Q: The target is the thiamine pyrophosphate-binding protein from Solirubrobacter, with this sequence: MSWQHELADAFVDAGVEVAAWVPDKRLAPIGERLVARGLTLRTLTREEECFGYAAGYRAAGGMPLVLLQCSGLGNSLNAIGSLVIPYGFGFPAVLSMRGTLGERNPSQMPLGRTTAGILDLLGVQPFSLAAGGDAARMARGAVATAEGARVLAPIILESALELT

The starting minibinder is: MLEKRRLDKGYILFIFKNGNHYWVFIYDEKKKDVVMVVSVSLDESPEREIEVVRDGEVIKVIIRR

A: All structures and binding effects here are predicted by computation, not measured in a laboratory.

Q: The first step mutates the binder's F to W at position 16 and W to H at 23. F16 touches the target's A59, L83, Y87 and F89; W23 touches E48, G52, A79 and L83 and hydrogen-bonds to S82. What happens?

A: Predicted binding is essentially unchanged, so the starting design remains the reference. W16 keeps Y87 and F89, while H23 meets L83 and Y87. The new rings may cover enough surface to compensate for lost contacts.

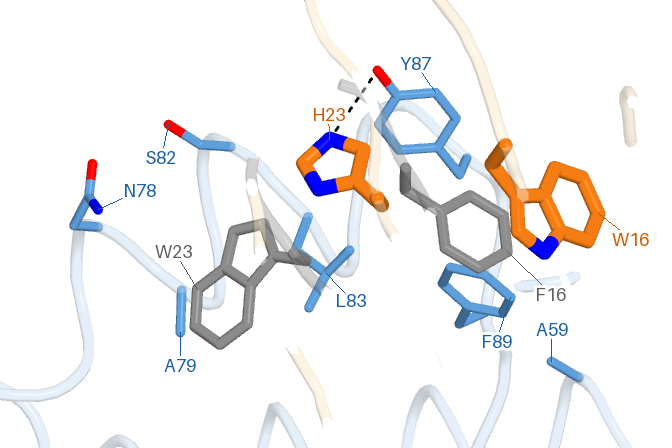
F16W and W23H near target L83, Y87 and F89, with old side chains gray, new ones orange and target residues blue. Dashes in these pictures mark polar contacts in a single prediction; some don't hold up in repeat predictions, and the text doesn't count them.

Q: What about F to E at 16 and W to K at 23, the same two strand positions?

A: The design ranks far lower, with no reliable bound structure. Charges probably suit this largely nonpolar patch poorly.

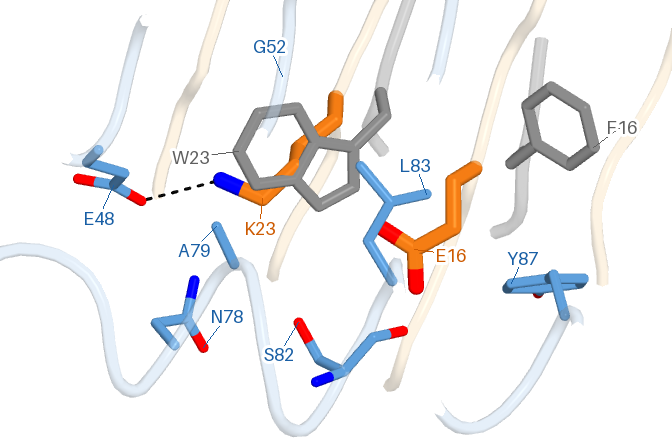
F16E and W23K near target S82, L83 and Y87.

Q: And G to T at 19, H to Y at 21 and W to L at 23? Loop residue G19 has no lasting contact, H21 hydrogen-bonds to target N78, and W23 reaches G52 and S82.

A: The calculation strongly disfavors them. The binder cannot be placed confidently, leaving the cause unclear.

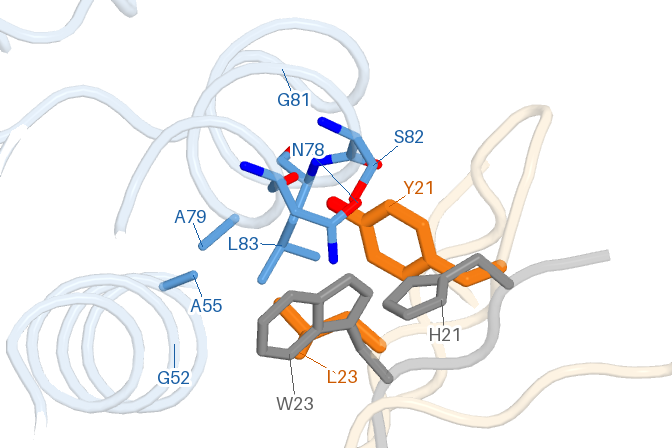
H21Y and W23L overlaid on the reference pose, near target G52, N78 and S82.

Q: Take M to K at 1 and F to S at 14. M1 grazes target Y87, and F14 rests on A59 and A60.

A: This is predicted to diminish binding. K1 lies against Y87, but S14 only brushes A59. Serine probably leaves the small, nonpolar alanines uncovered, though its effect is not isolated.

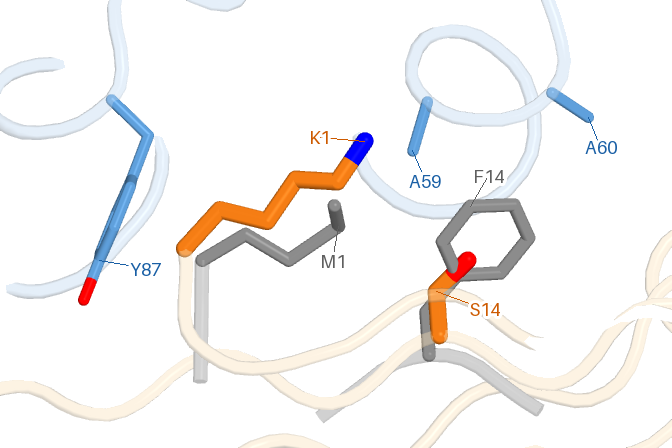
M1K and F14S with target A59, A60 and Y87.

Q: How about K to E at 17 with W to L at 23? K17's backbone hydrogen-bonds to target Y87, and W23 contacts G52, S82 and L83.

A: The pair is computed to be very unfavorable, and no dependable pose emerges. Reversing the charge beside an acid-bearing target surface could matter, but the two effects cannot be separated.

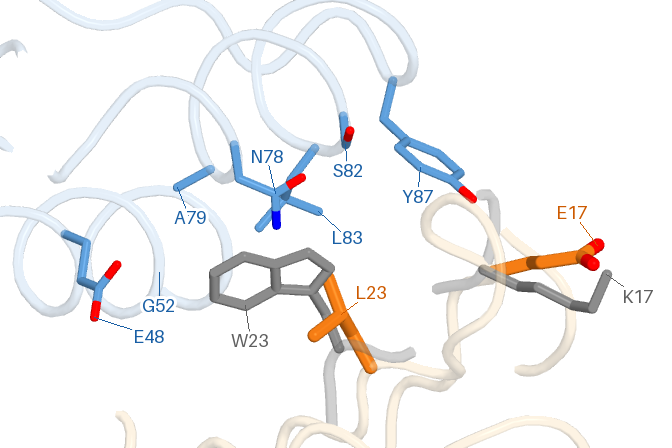
K17E and W23L near target E48, S82 and Y87.

Q: Suppose F goes to T at 16 and D to G at 33. F16 covers the target's L83 patch; D33 forms a salt bridge with R42 and a hydrogen bond with Y53.

A: The variant is predicted to bind more weakly. T16 retains only L83 and Y87, and G33 loses both polar links. Either loss could contribute.

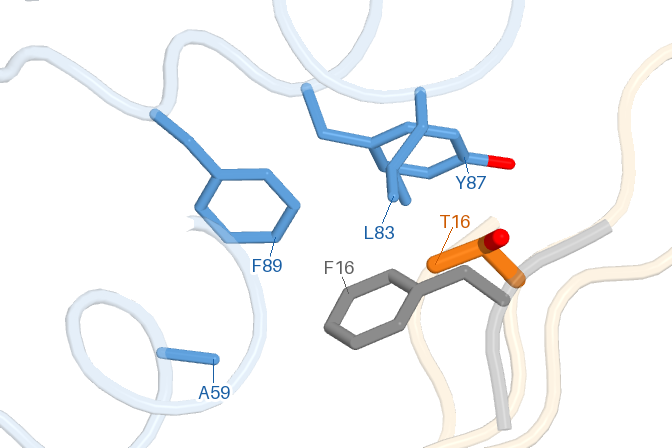
F16T with target A59, L83, Y87 and F89.

Q: Next are H to Y at 21, V to M at 37 and S to L at 41. H21 bonds to target N78, V37 touches G52 and Y53, and S41 has no steady partner.

A: Together they rank lower. M37 extends to L44 and E49, and L41 finds no partner. Y21 loses the hydrogen bond and hardly reaches N78, so the larger ring may fit poorly.

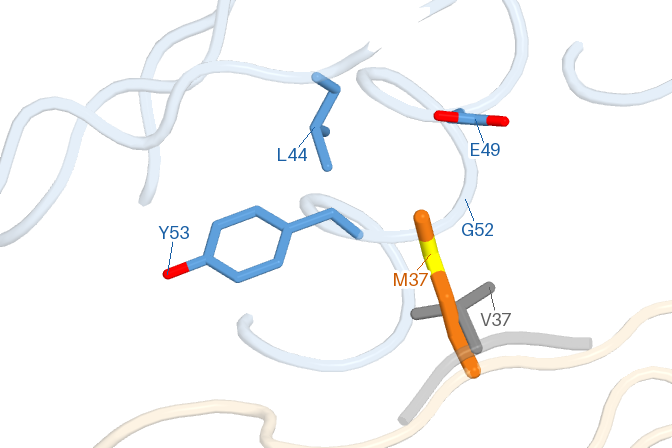
V37M with target L44, E49, G52 and Y53.

Q: What of D to A at 33 and V to A at 34? D33 holds target R42 and Y53, while V34 sits against Y53, G56 and Y57.

A: The calculation disfavors them. A33 forms neither polar link, and A34 keeps only Y53. Alanines seem too short to engage this site fully.

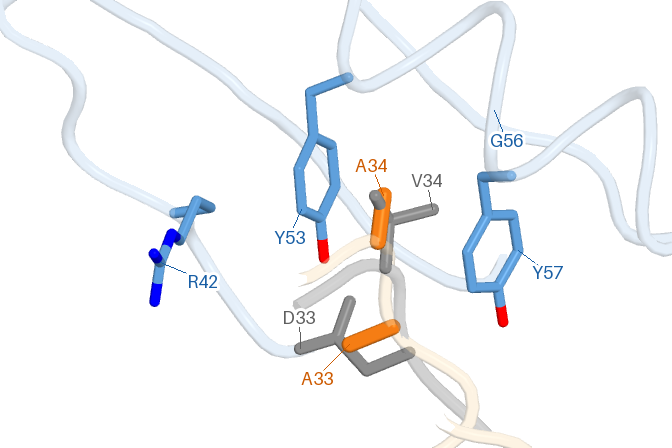
D33A and V34A with target R42, Y53, G56 and Y57.

Q: Consider Y to F at 27 with V to M at 37. Y27 lies on target Y57 and A60, and V37 on G52 and Y53.

A: These are predicted to boost binding, and both enter the reference. F27 keeps the same partners without the hydroxyl, while the longer, flexible M37 adds L44 and E49. That reach may help, although M37 also appears in the previous design containing Y21, which ranks lower.

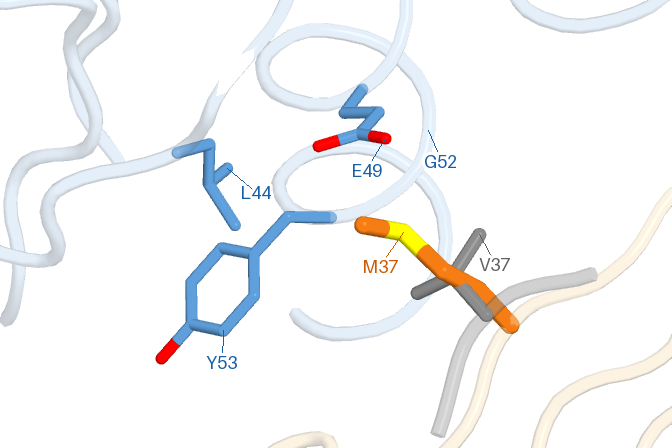
V37M beside target L44, E49, G52 and Y53.

Q: Now F becomes V at 25 and R becomes V at 54. F25 contacts target G52, G56 and L83; R54 makes no stable contact.

A: The design ranks higher and becomes the reference. V25 only skims the glycines and V54 stays off the target, but the binder's F16 gains G56 and its W23 regains G52. Less bulk may let the sheet settle against the helix, and valine suits strands.

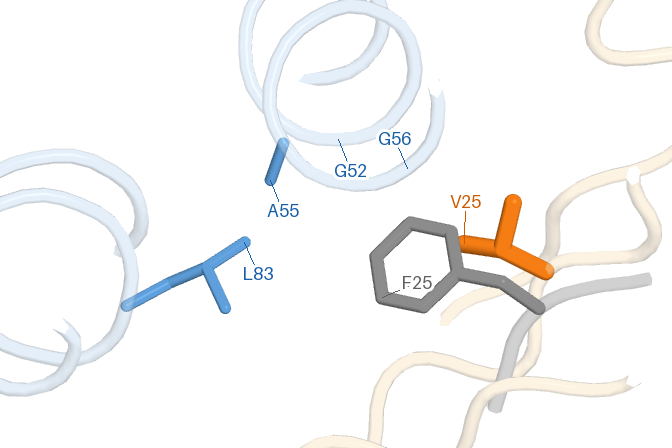
F25V with target G52, A55, G56 and L83.

Q: What follows from L to I at 2, F to L at 27 and V to L at 34? L2 touches target Y87, F27 covers Y57 and A60, and V34 meets Y53, G56 and Y57.

A: Much weaker binding is predicted, without a trustworthy pose. All three remain hydrophobic, which suggests that shape matters too.

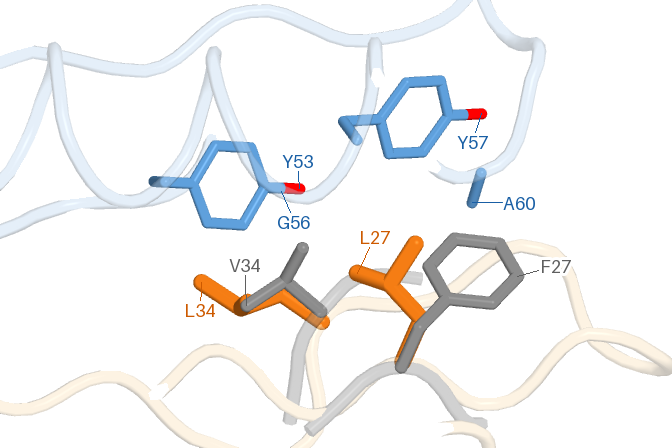
F27L and V34L overlaid on the reference pose, near target Y53, Y57 and A60.

Q: And L to T at 2 with V to N at 34, residues lying against target Y87 and the Y53–Y57 stretch, respectively?

A: That ranks far lower, and the bound arrangement is uncertain. Polar groups may be costly to bury against these tyrosine rings.

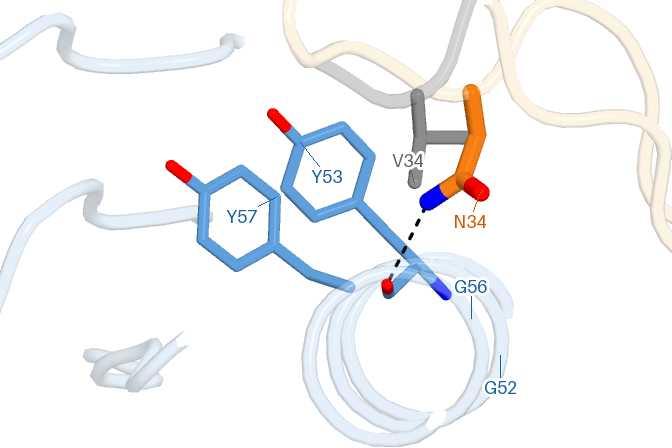
V34N with target G52, Y53, G56 and Y57.

Q: Take F to L at 16 and N to P at 18. F16 now spans target A55, G56, A59, L83, Y87 and F89, and loop residue N18 touches S82.

A: They are predicted to diminish binding sharply. P18 touches S82 and L83, but L16 keeps just A55 and L83. Losing the aromatic contacts is a plausible cause, and proline could also strain the loop.

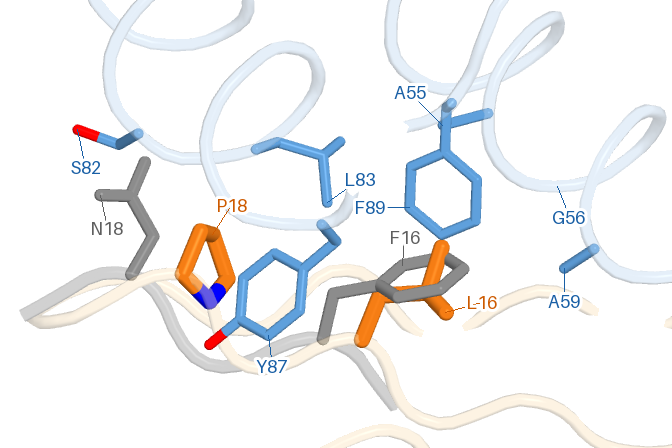
F16L and N18P with target S82, L83, Y87 and F89.

Q: What if F to L at 16, on that same patch, comes with V to W at 34, which sits against target Y53, G56 and Y57?

A: The calculation heavily disfavors this, yielding no credible pose. Tryptophan may crowd the helix, though L16 could account for the drop by itself.

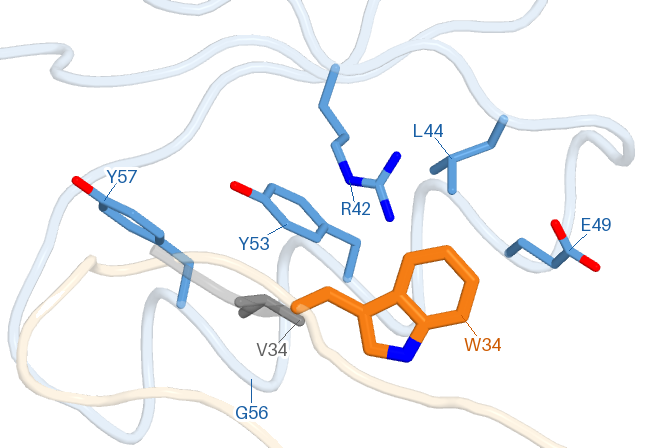
V34W with target R42, Y53, G56 and Y57.

Q: How do F to Y at 16, F to L at 27 and M to K at 37 fare? F16 covers the target's L83 patch, F27 touches Y57 and A60, and M37 reaches L44, E49 and Y53.

A: They are computed to be highly unfavorable. With no reliable complex, contacts cannot explain why, but nonpolar packing may suffer at several places together.

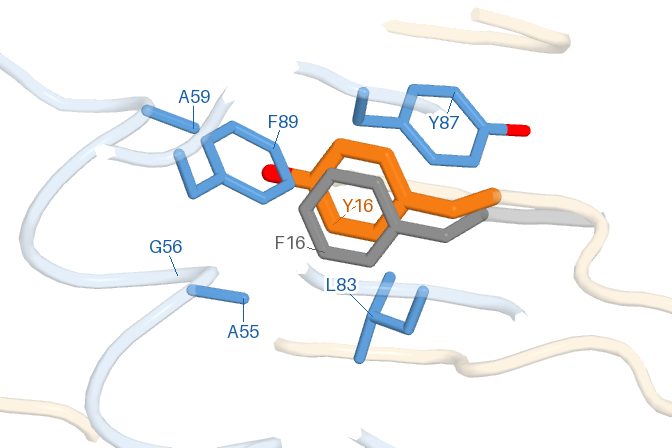
F16Y overlaid on the reference pose, near target A59, L83 and F89.

Q: Consider M to L at 1, L to I at 2 and F to Y at 16. M1's backbone hydrogen-bonds to target Y87, L2 leans on Y87, and F16 stretches from A55 to F89.

A: The variant is predicted to bind far more weakly. L1 barely reaches Y87, I2 loses it, and Y16 gives up A55, G56 and A59. The added hydroxyl may be unwelcome against that nonpolar helix face.

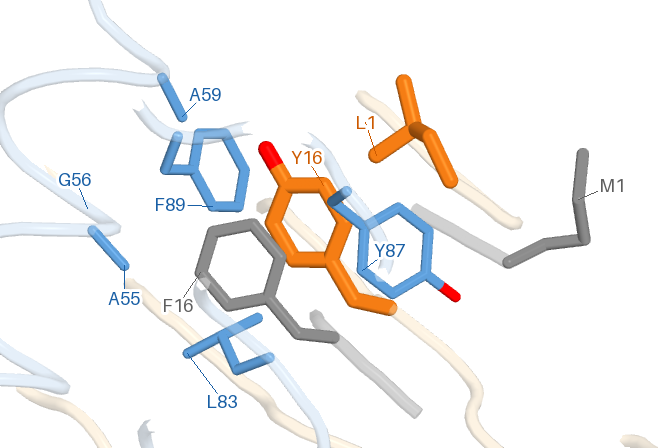
M1L and F16Y with target A55, G56, A59 and Y87.

Q: What about N to L at 18, G to T at 19 and W to L at 23? N18 touches target S82, G19 has no steady contact, and W23 meets E48, E49, G52 and L83.

A: This is favored by the calculation, and all three join the reference. L18 adds L83, T19 hydrogen-bonds to N78, and L23 keeps only G52. The loop's new contacts may make up for the smaller side chain at 23. T19 and L23 also occur in much lower-ranked designs, so their value seems to depend on context.

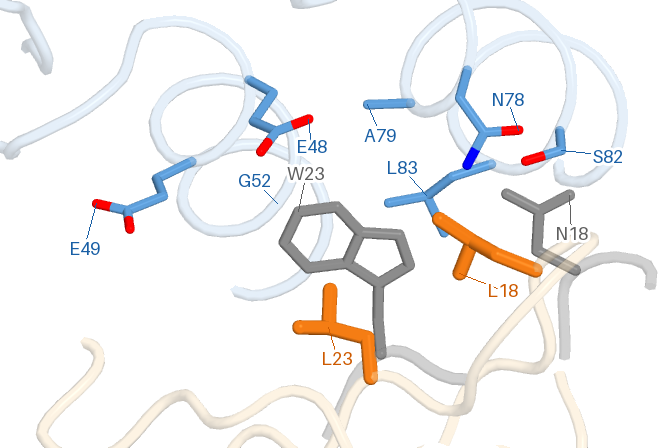
N18L and W23L with target G52, N78, S82 and L83.

Q: And M to L at 1 with L to G at 23, where M1 rests on target Y87 and L23 on G52?

A: The design ranks much lower. L1 still touches Y87, but G23 loses contact and the binder's T19 loses its bond to N78. Glycine may leave a gap and loosen the strand.

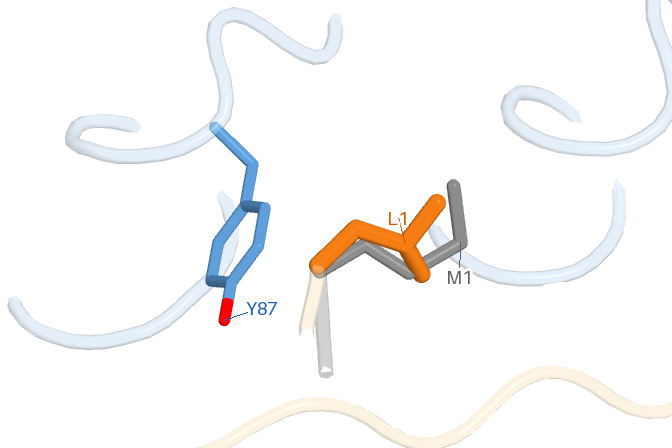
M1L beside target Y87.

Q: Which design is best overall?

A: The reference carrying N18L, G19T, W23L, F25V, Y27F, V37M and R54V ranks far above the start, with a confidently predicted interface: MLEKRRLDKGYILFIFKLTNHYLVVIFDEKKKDVVMMVSVSLDESPEREIEVVVDGEVIKVIIRR

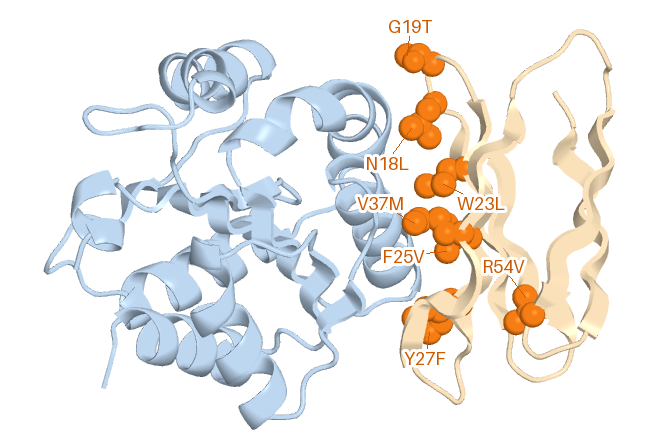
The final complex, with the target pale blue, the binder pale orange and side chains that differ from the start as orange spheres.

Q: What does this target want from a binder?

A: The predictions favor a mostly nonpolar sheet laid over the target's helices, though mutations come in groups and individual roles are inferred. Phenylalanines at binder positions 14, 16 and 27 cover the target's A59, A60, L83, Y87, F89 and Y57. Over the glycine-bearing helix, moderate side chains are favored: leucine at 23, valines at 25 and 34, and methionine at 37.

Polar links complete the interface, with binder D33 holding target R42 and Y53, and binder T19 bonding to N78 while its neighbor L18 covers S82 and L83.

The calculation disfavors designs with charged, small, leucine or tyrosine replacements at 16; only tryptophan appears tolerated there. It also argues against serine at 14, tyrosine at 21, lysine or glycine at 23, leucine at 27, removing the acid at 33, and shrinking, enlarging or adding polarity to V34.